Editing a nanobody against a bacterial monooxygenase, one candidate at a time

The target is an antibiotic biosynthesis monooxygenase from Oceanidesulfovibrio; the sequence used may be one domain of it.

Target sequence: MVMSDDAVIVLAMLTFKNGLPREVRDFLPELVAKTRAEAGCIRYVPHLPSENDSKLYFHEEWENATALEKHAASEHLKKFRELAAPHLVDGKSDVTLWRAIA

Starting nanobody, with residues numbered straight along the chain: QVQLQESGGGSVQAGGSLTLSCAASGYTSNTFYMGWFRQAPGKENEGVAAIGILSGDATYADSVKGRFTISRDNAKDTVYLRMNSLKPEDTAIYYCASGSGIPLKPEDVDYWGQGTQVTVSS

Predicted starting complex, target first:
Amino acid sequence: MVMSDDAVIVLAMLTFKNGLPREVRDFLPELVAKTRAEAGCIRYVPHLPSENDSKLYFHEEWENATALEKHAASEHLKKFRELAAPHLVDGKSDVTLWRAIA
Amino acid sequence: QVQLQESGGGSVQAGGSLTLSCAASGYTSNTFYMGWFRQAPGKENEGVAAIGILSGDATYADSVKGRFTISRDNAKDTVYLRMNSLKPEDTAIYYCASGSGIPLKPEDVDYWGQGTQVTVSS
């Protein structure tokens, strides 16, 4: 698959009612390790804001749309969503697709 | 947040064809898959077909492989189920479904449509 020009960039933001829950934080290493092992995962990095833990921000890059969709359906992401959902503001995450401009 | 609007149901003789469509609207940023379920009289709700909205990759139940085709429009907000070689056993209410996972099991569905009747007479 063509990589950089056809790559899918994802910026995903989760906002938590009461900061990053312990159970979510404790699962992140497993989520990251399993996600980075998926075929087509180029980048997968969760971030916290520099001064608080109210949000979790994923910067992701996938070789193509199929790789991203398989990730969306993965068991480790399903488990992550189950752990996170009770703690999310409005019960939702904000997932957007991007392309590099430079 | 996502609304699903089905159309295209109706009655047809065995061997005939129908195409269902489902338009998604509202907040769709977490929608990665759309698909179709059906519920026949006296039977459980079953997944029929699903498509990855970004990729176009399709998955089918064994009972419809080779006869049904799921596709999407260029705007990626409408999916179609083209049903060929219809059998009386395909008679059911067909429901559009969407979610972030493959919606071939009810627990993986985030949003449901209202359903559209398909009747296949012998």

Every structure and every outcome below was computed by a prediction model, not measured, and real binding may turn out differently.

The first candidate carried I102→Q, in CDR3 of the nanobody. In the starting design, I102 only grazed the target's A73. With the edit, the complex was predicted to be about as stable as the working design, so the starting design stayed in place. Q102 packed against A73 and its side chain hydrogen-bonded to that residue's backbone. Elsewhere, the binder's Y33 lost its hydrogen bond to the backbone of the target's E69, along with its packing there. The likely reading is a trade, with a polar contact gained at one loop and another lost at CDR1.

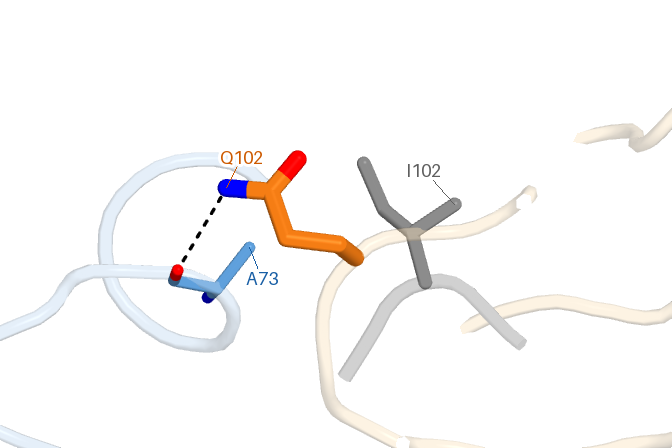
I102→Q in close-up, with the old side chain in gray, the new one in orange and the target's A73 in blue. Throughout, dashed lines are the polar contacts of just the one model drawn; the text follows the consensus of the predictions, so the two can differ.

Next came G52→L, in CDR2. G52 has no side chain beyond a hydrogen, and it made only slight contact with the target's E69. The edit was predicted to impair binding severely, and it was not kept. The model found no arrangement of the complex it could trust, so there are no new contacts to read. A plausible reason is size: leucine puts bulk where the binder had almost none.

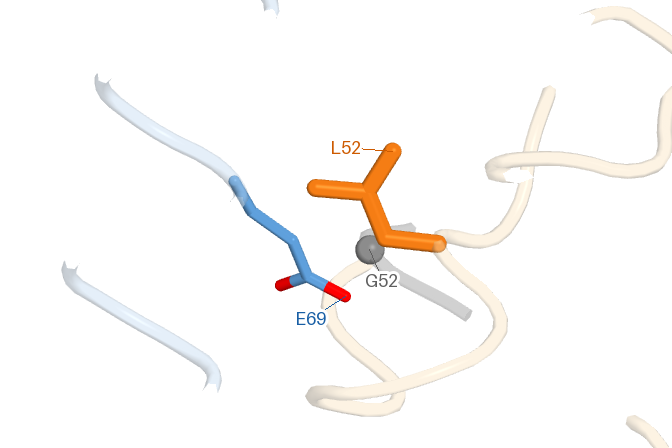
G52→L in close-up, with the target's E69.

The third candidate changed D108→S, in CDR3. D108 formed a salt bridge with the target's K78, its negative charge paired with the lysine's positive one. The interface was predicted to be far worse than that of the working design, which stayed unchanged. No reliable placement of the edited binder emerged. Serine is small and uncharged, so it cannot replace the salt bridge, and that loss probably matters.

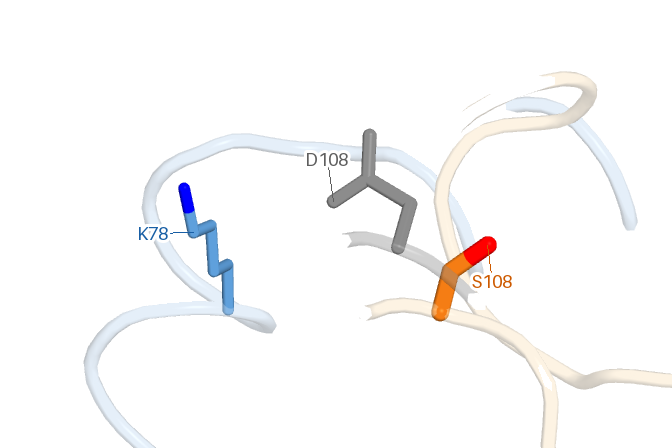
D108→S in close-up, with the target's K78.

The same position was then given a longer polar side chain, D108→Q, again in place of the aspartate that paired with the target's K78. This was predicted to lower affinity drastically, and the edit was dropped. Once more the model could not settle on a trustworthy pose. Glutamine can hydrogen-bond but has no charge. Since a short and a long neutral residue fared equally badly here, the negative charge itself looks like the important feature.

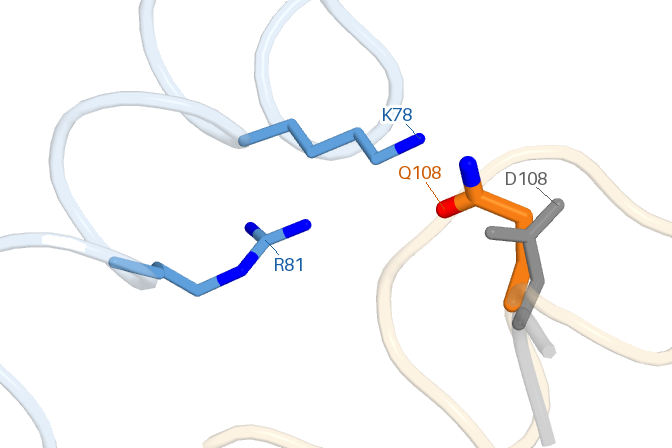
D108→Q in close-up, with the target's K78 and R81.

G52→D returned to the CDR2 glycine that lightly touched the target's E69, this time with an acidic side chain. The predicted call was much worse, and the working design remained the starting one. The modeled complex again lacked a dependable interface. Aspartate would bring a negative charge near E69, which is also negative, but uncharged leucine did just as poorly. The reason that covers both is that this spot has little tolerance for any added side chain.

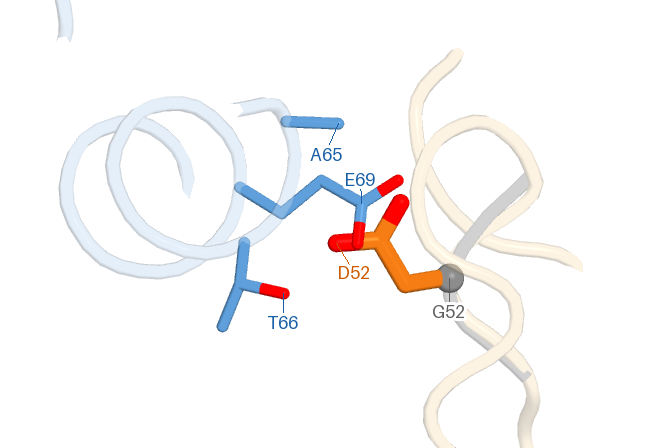
G52→D in close-up, laid onto the earlier design's pose, with the target's A65, T66 and E69.

The next candidate carried T28→D, at the start of CDR1. T28 had no lasting contact with the target. With aspartate there, the complex was predicted to be more stable than the working design, and the edit was carried forward. D28 came only lightly into contact with the target's K92, while its neighbor S29 gained packing on V95 and a side-chain hydrogen bond to that residue's backbone. An acid near a lysine is a favorable match of charges, which may be part of the gain.

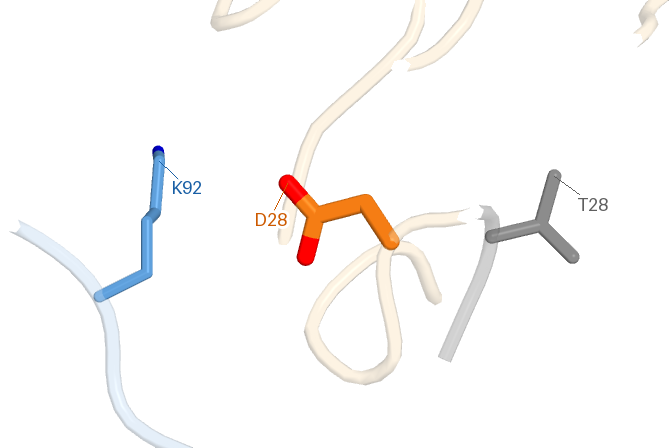
T28→D in close-up, with the target's K92.

I102→Q was now modeled again, with D28 in place. In this working design, I102 packed on the target's A73. The edit was predicted to enhance binding, and it was kept. As before, the Q102 side chain hydrogen-bonded to the backbone of A73, and Y33 gave up its contacts with E69. The local exchange resembled the first attempt, yet the outcome differed, so the benefit seems to depend on the rest of the binder. The contacts alone don't show how.

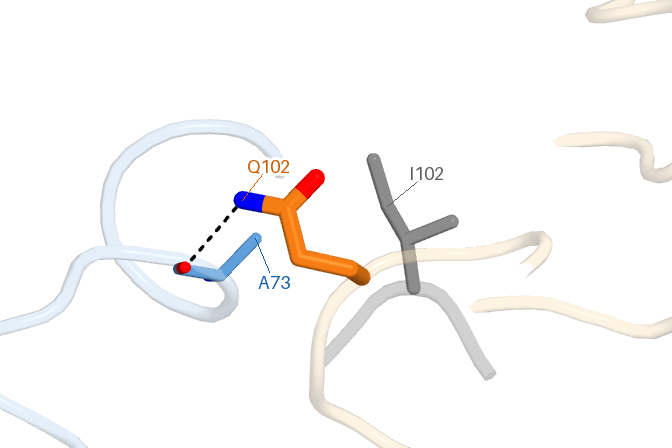
I102→Q in close-up, with the target's A73.

Y33→V followed, in CDR1. With Q102 present, Y33 no longer held any steady contact with the target. The interface was predicted to be better than that of the working design, so V33 was carried forward. Valine made no steady contact either, and no other contact changed noticeably. Swapping a large aromatic side chain for a small greasy one may have helped the binder itself, but the contacts don't explain the improvement.

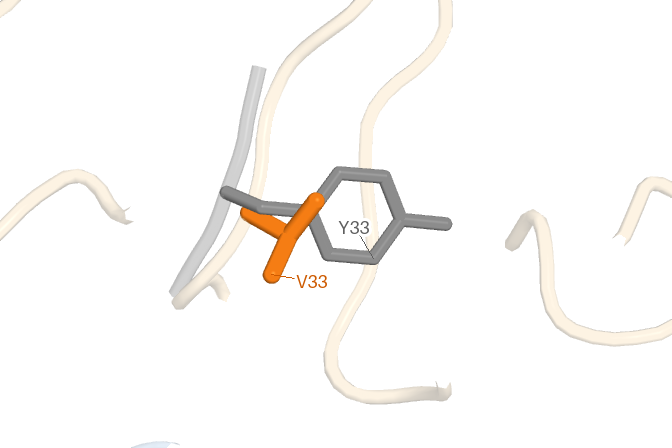
Y33→V in close-up, with no target residue near enough to be drawn.

I53→L was a subtle change in CDR2, between two greasy side chains of the same size and different branching. I53 hydrogen-bonded to the target's E69 through its own backbone. The edit was predicted to leave affinity roughly unchanged, and I53 stayed in the working design. L53 made the same backbone hydrogen bond to E69. That fits the result, since the contact recorded here does not come from the side chain.

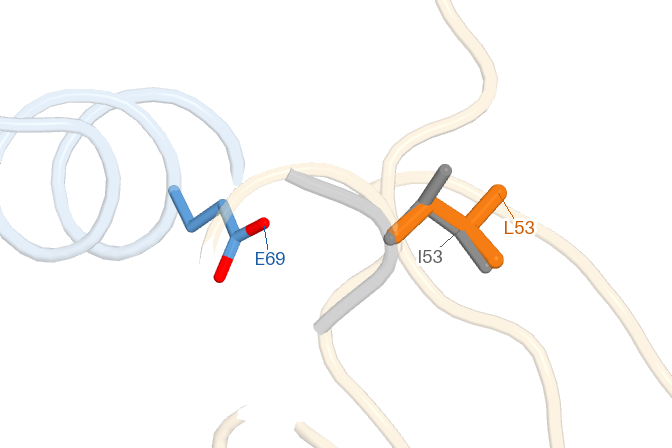
I53→L in close-up, with the target's E69.

One position along, L54→R replaced a greasy residue with a long, positively charged one. L54 packed on the target's L97 and hydrogen-bonded to E69 through its backbone. The predicted call was far worse, and the edit was not kept. No confident interface remained to compare. Arginine's charge is a poor substitute for leucine against a greasy neighbor such as L97, and that mismatch is the likeliest problem.

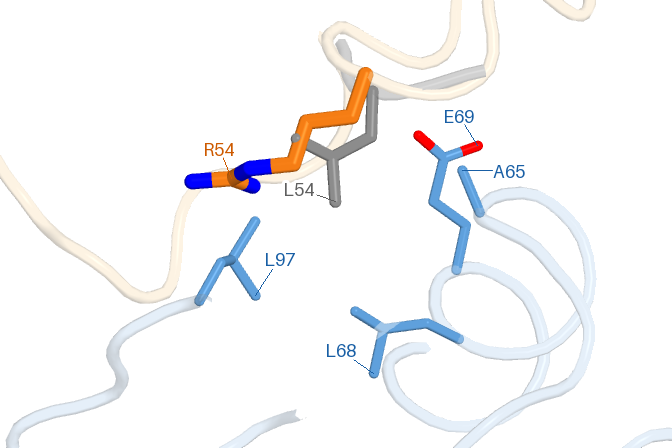
L54→R in close-up, laid onto the earlier design's pose, with the target's A65, L68, E69 and L97.

The next candidate carried S29→D, in CDR1. S29 packed on the target's V95, and its side chain hydrogen-bonded to the V95 backbone. With the edit, the complex was predicted to be less stable than the working design, which kept its serine. D29 held on to both V95 contacts but sat close to the target's D94, while Q102 lost its hydrogen bond to the backbone of A73. Two negative charges near each other repel, which probably counts against aspartate here.

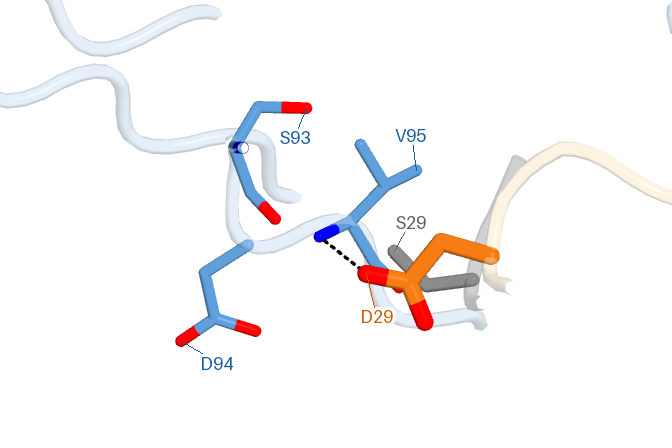
S29→D in close-up, with the target's S93, D94 and V95.

Q102→I then put isoleucine back at this CDR3 position, in a binder that now also carried D28 and V33. Q102 packed on the target's A73 and hydrogen-bonded through its side chain to the A73 backbone. The edit was predicted to impair binding heavily, so Q102 stayed. I102 formed a backbone-to-backbone hydrogen bond with E69, and S100 packed on A72, but F32 lost its packing on E69. Isoleucine's side chain cannot hydrogen-bond, so the polar contact at A73 could not survive, a probable part of the cost.

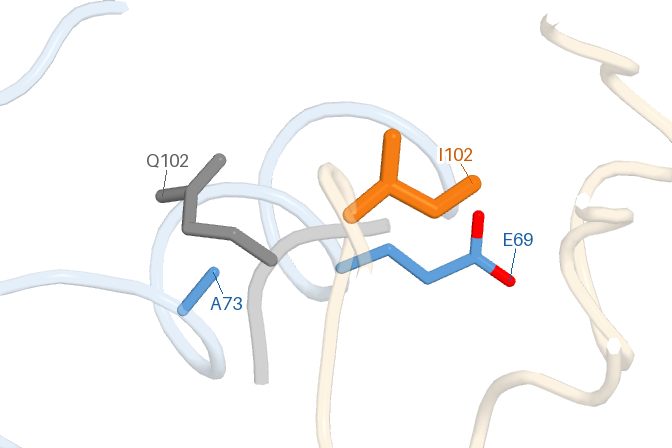
Q102→I in close-up, with the old binder laid onto the new pose and the target's E69 and A73.

A paired candidate changed L54→Y and D57→T, both in CDR2. L54 packed on the target's L97 and hydrogen-bonded to E69 through its backbone. D57 hydrogen-bonded to T66, although its negative charge lay near that of E69. The interface was predicted to be far worse than that of the working design, and neither edit was kept. The model offered no dependable pose. Tyrosine is bulkier than leucine and may not fit the same space, but the two edits were made together, so the damage can't be assigned to either one.

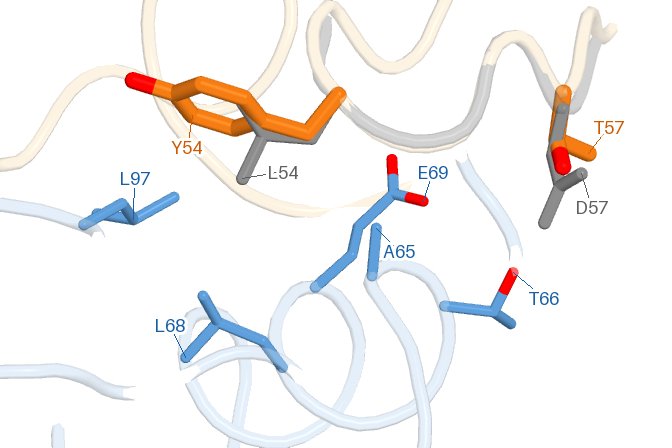
L54→Y and D57→T in close-up, with the target's A65, T66, L68, E69 and L97.

Another pair joined D28→E in CDR1 with S55→D in CDR2. D28 formed a salt bridge with the target's K92. S55 packed on A65 and T66 and hydrogen-bonded to E69 through both its backbone and its side chain. Together the edits were predicted to lower affinity drastically, and the working design kept D28 and S55. No trustworthy interface was produced. Glutamate keeps the charge at position 28, whereas aspartate at 55 sets a negative charge beside E69. That makes S55→D the more suspect of the two, though neither was modeled alone.

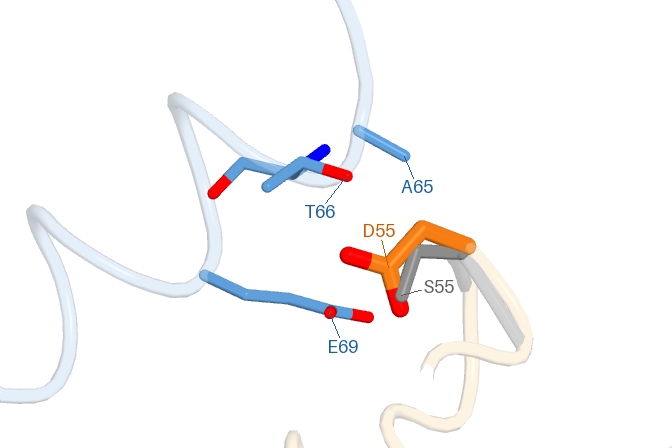
S55→D in close-up, laid onto the earlier design's pose, with the target's A65, T66 and E69.

The next pair was T31→I, in CDR1, with I53→L, in CDR2. T31 had no steady contact with the target, and I53 made its backbone hydrogen bond to E69. The predicted call was better, and both edits were carried forward. I31 still made no steady contact, and L53 kept the bond to E69. I53→L had made no real difference alone, so T31→I or the combination may be responsible. T31→I was never modeled by itself, and the contacts don't reveal a cause.

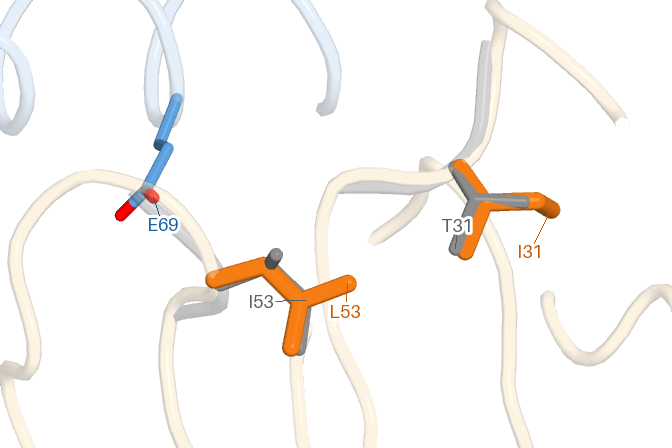
I53→L and T31→I in close-up, with the target's E69.

F32→K changed an aromatic residue in CDR1 to a charged one. F32 packed on the target's L68, E69 and A72. With lysine, the complex was predicted to be far less stable than the working design, and F32 was retained. K32 packed only on L68. D57 gained packing on T66, and Q102 gained a hydrogen bond to E69, but D28 lost its packing on K92 and L53 its backbone bond to E69. A flexible, charged chain probably makes a poor replacement for a broad aromatic ring beside L68 and A72.

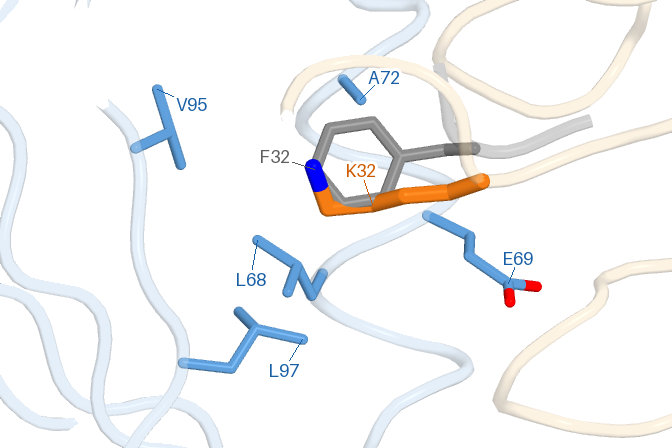
F32→K in close-up, with the target's L68, E69, A72, V95 and L97.

G101→V added a branched, greasy side chain to CDR3. G101 made only faint contact with the target's A73. The edit was predicted to impair binding badly, and the glycine stayed. The model reached no firm pose, so the new contacts are unknown. Valine is larger than glycine and makes the backbone stiffer, and either effect could disturb a loop that lies this close to the target.

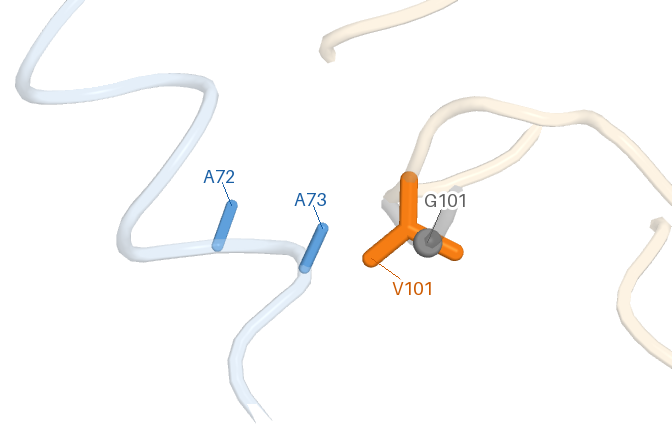
G101→V in close-up, with the target's A72 and A73.

The last candidate combined N30→V in CDR1 with D57→S in CDR2. N30's side chain hydrogen-bonded to S93, including its backbone, and D57 hydrogen-bonded to the target's T66 while lying near E69. The interface was predicted to be worse than that of the working design, and neither edit was adopted. V30 packed on V95 and L97 and formed a backbone-to-backbone hydrogen bond with V95, but S57 had no steady contact. S29 now bonded to the backbone of S93, S100 to that of A72, and L54 packed on A65. Against those gains, D28 and S55 lost packing on K92 and A65, and L53 lost its bond to E69. Losing the polar contacts of N30 and D57 may explain the drop, but the pair can't be separated.

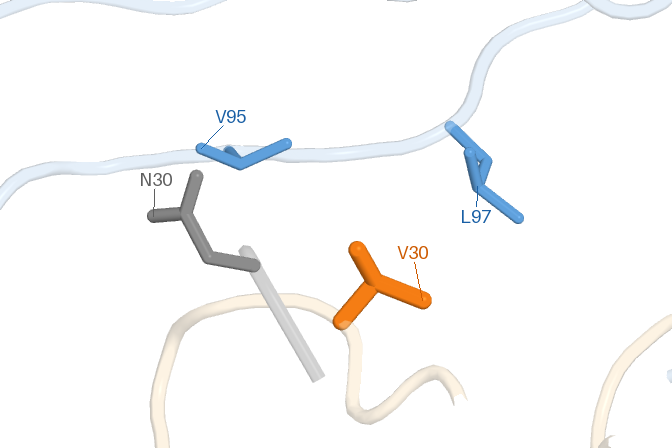
N30→V in close-up, with the old binder laid onto the new pose and the target's V95 and L97.

The best design overall was therefore the one carrying T28→D, T31→I, Y33→V, I53→L and I102→Q, predicted to bind far better than the starting nanobody.

Final nanobody sequence: QVQLQESGGGSVQAGGSLTLSCAASGYDSNIFVMGWFRQAPGKENEGVAAIGLLSGDATYADSVKGRFTISRDNAKDTVYLRMNSLKPEDTAIYYCASGSGQPLKPEDVDYWGQGTQVTVSS

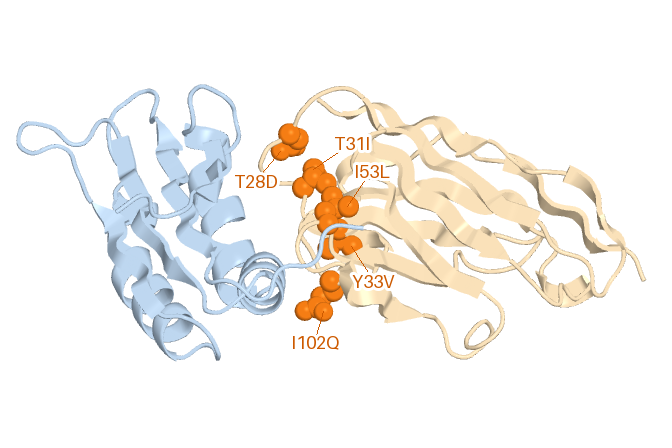
The whole final complex, with the target in pale blue, the binder in pale orange and the side chains that differ from the start as orange spheres.

What does this target want from a binder? The predictions favor negative charge opposite its lysines. D108 pairs with K78, and neither neutral replacement held up. D28 pairs with K92, and its arrival came with a predicted gain. Acids are less welcome near the target's own acids: S29→D, near D94, was predicted to be worse, and S55→D, near E69, was part of a pair that failed badly. The rule has an exception in D57, which lies near E69 yet hydrogen-bonds to T66 in the best design. Its replacements were tried only alongside other edits, so its own value remains unsettled.

The greasy patch around L68, A72 and L97 favors an aromatic residue at 32 and leucine at 54. Lysine at 32 and arginine at 54 were both predicted to be far worse. Tyrosine at 54 also failed, though only together with D57→T.

Small polar residues suit the edges. S29 reaches the backbone of V95, S55 bonds to E69, and N30 bonds to S93, although N30 was tested only in a pair. At 102, glutamine is favored for its hydrogen bond to the backbone of A73, but its advantage appeared only once D28 was present. At 53, isoleucine and leucine look interchangeable, because the bond to E69 comes from the backbone.

The glycines at 52 and 101 are best left alone, since every side chain tried there was predicted to be very costly. Finally, positions 31 and 33 make no steady contact in the best design, yet edits there accompanied predicted gains. Y33→V did so alone and T31→I only with I53→L, a reminder that contacts don't account for everything.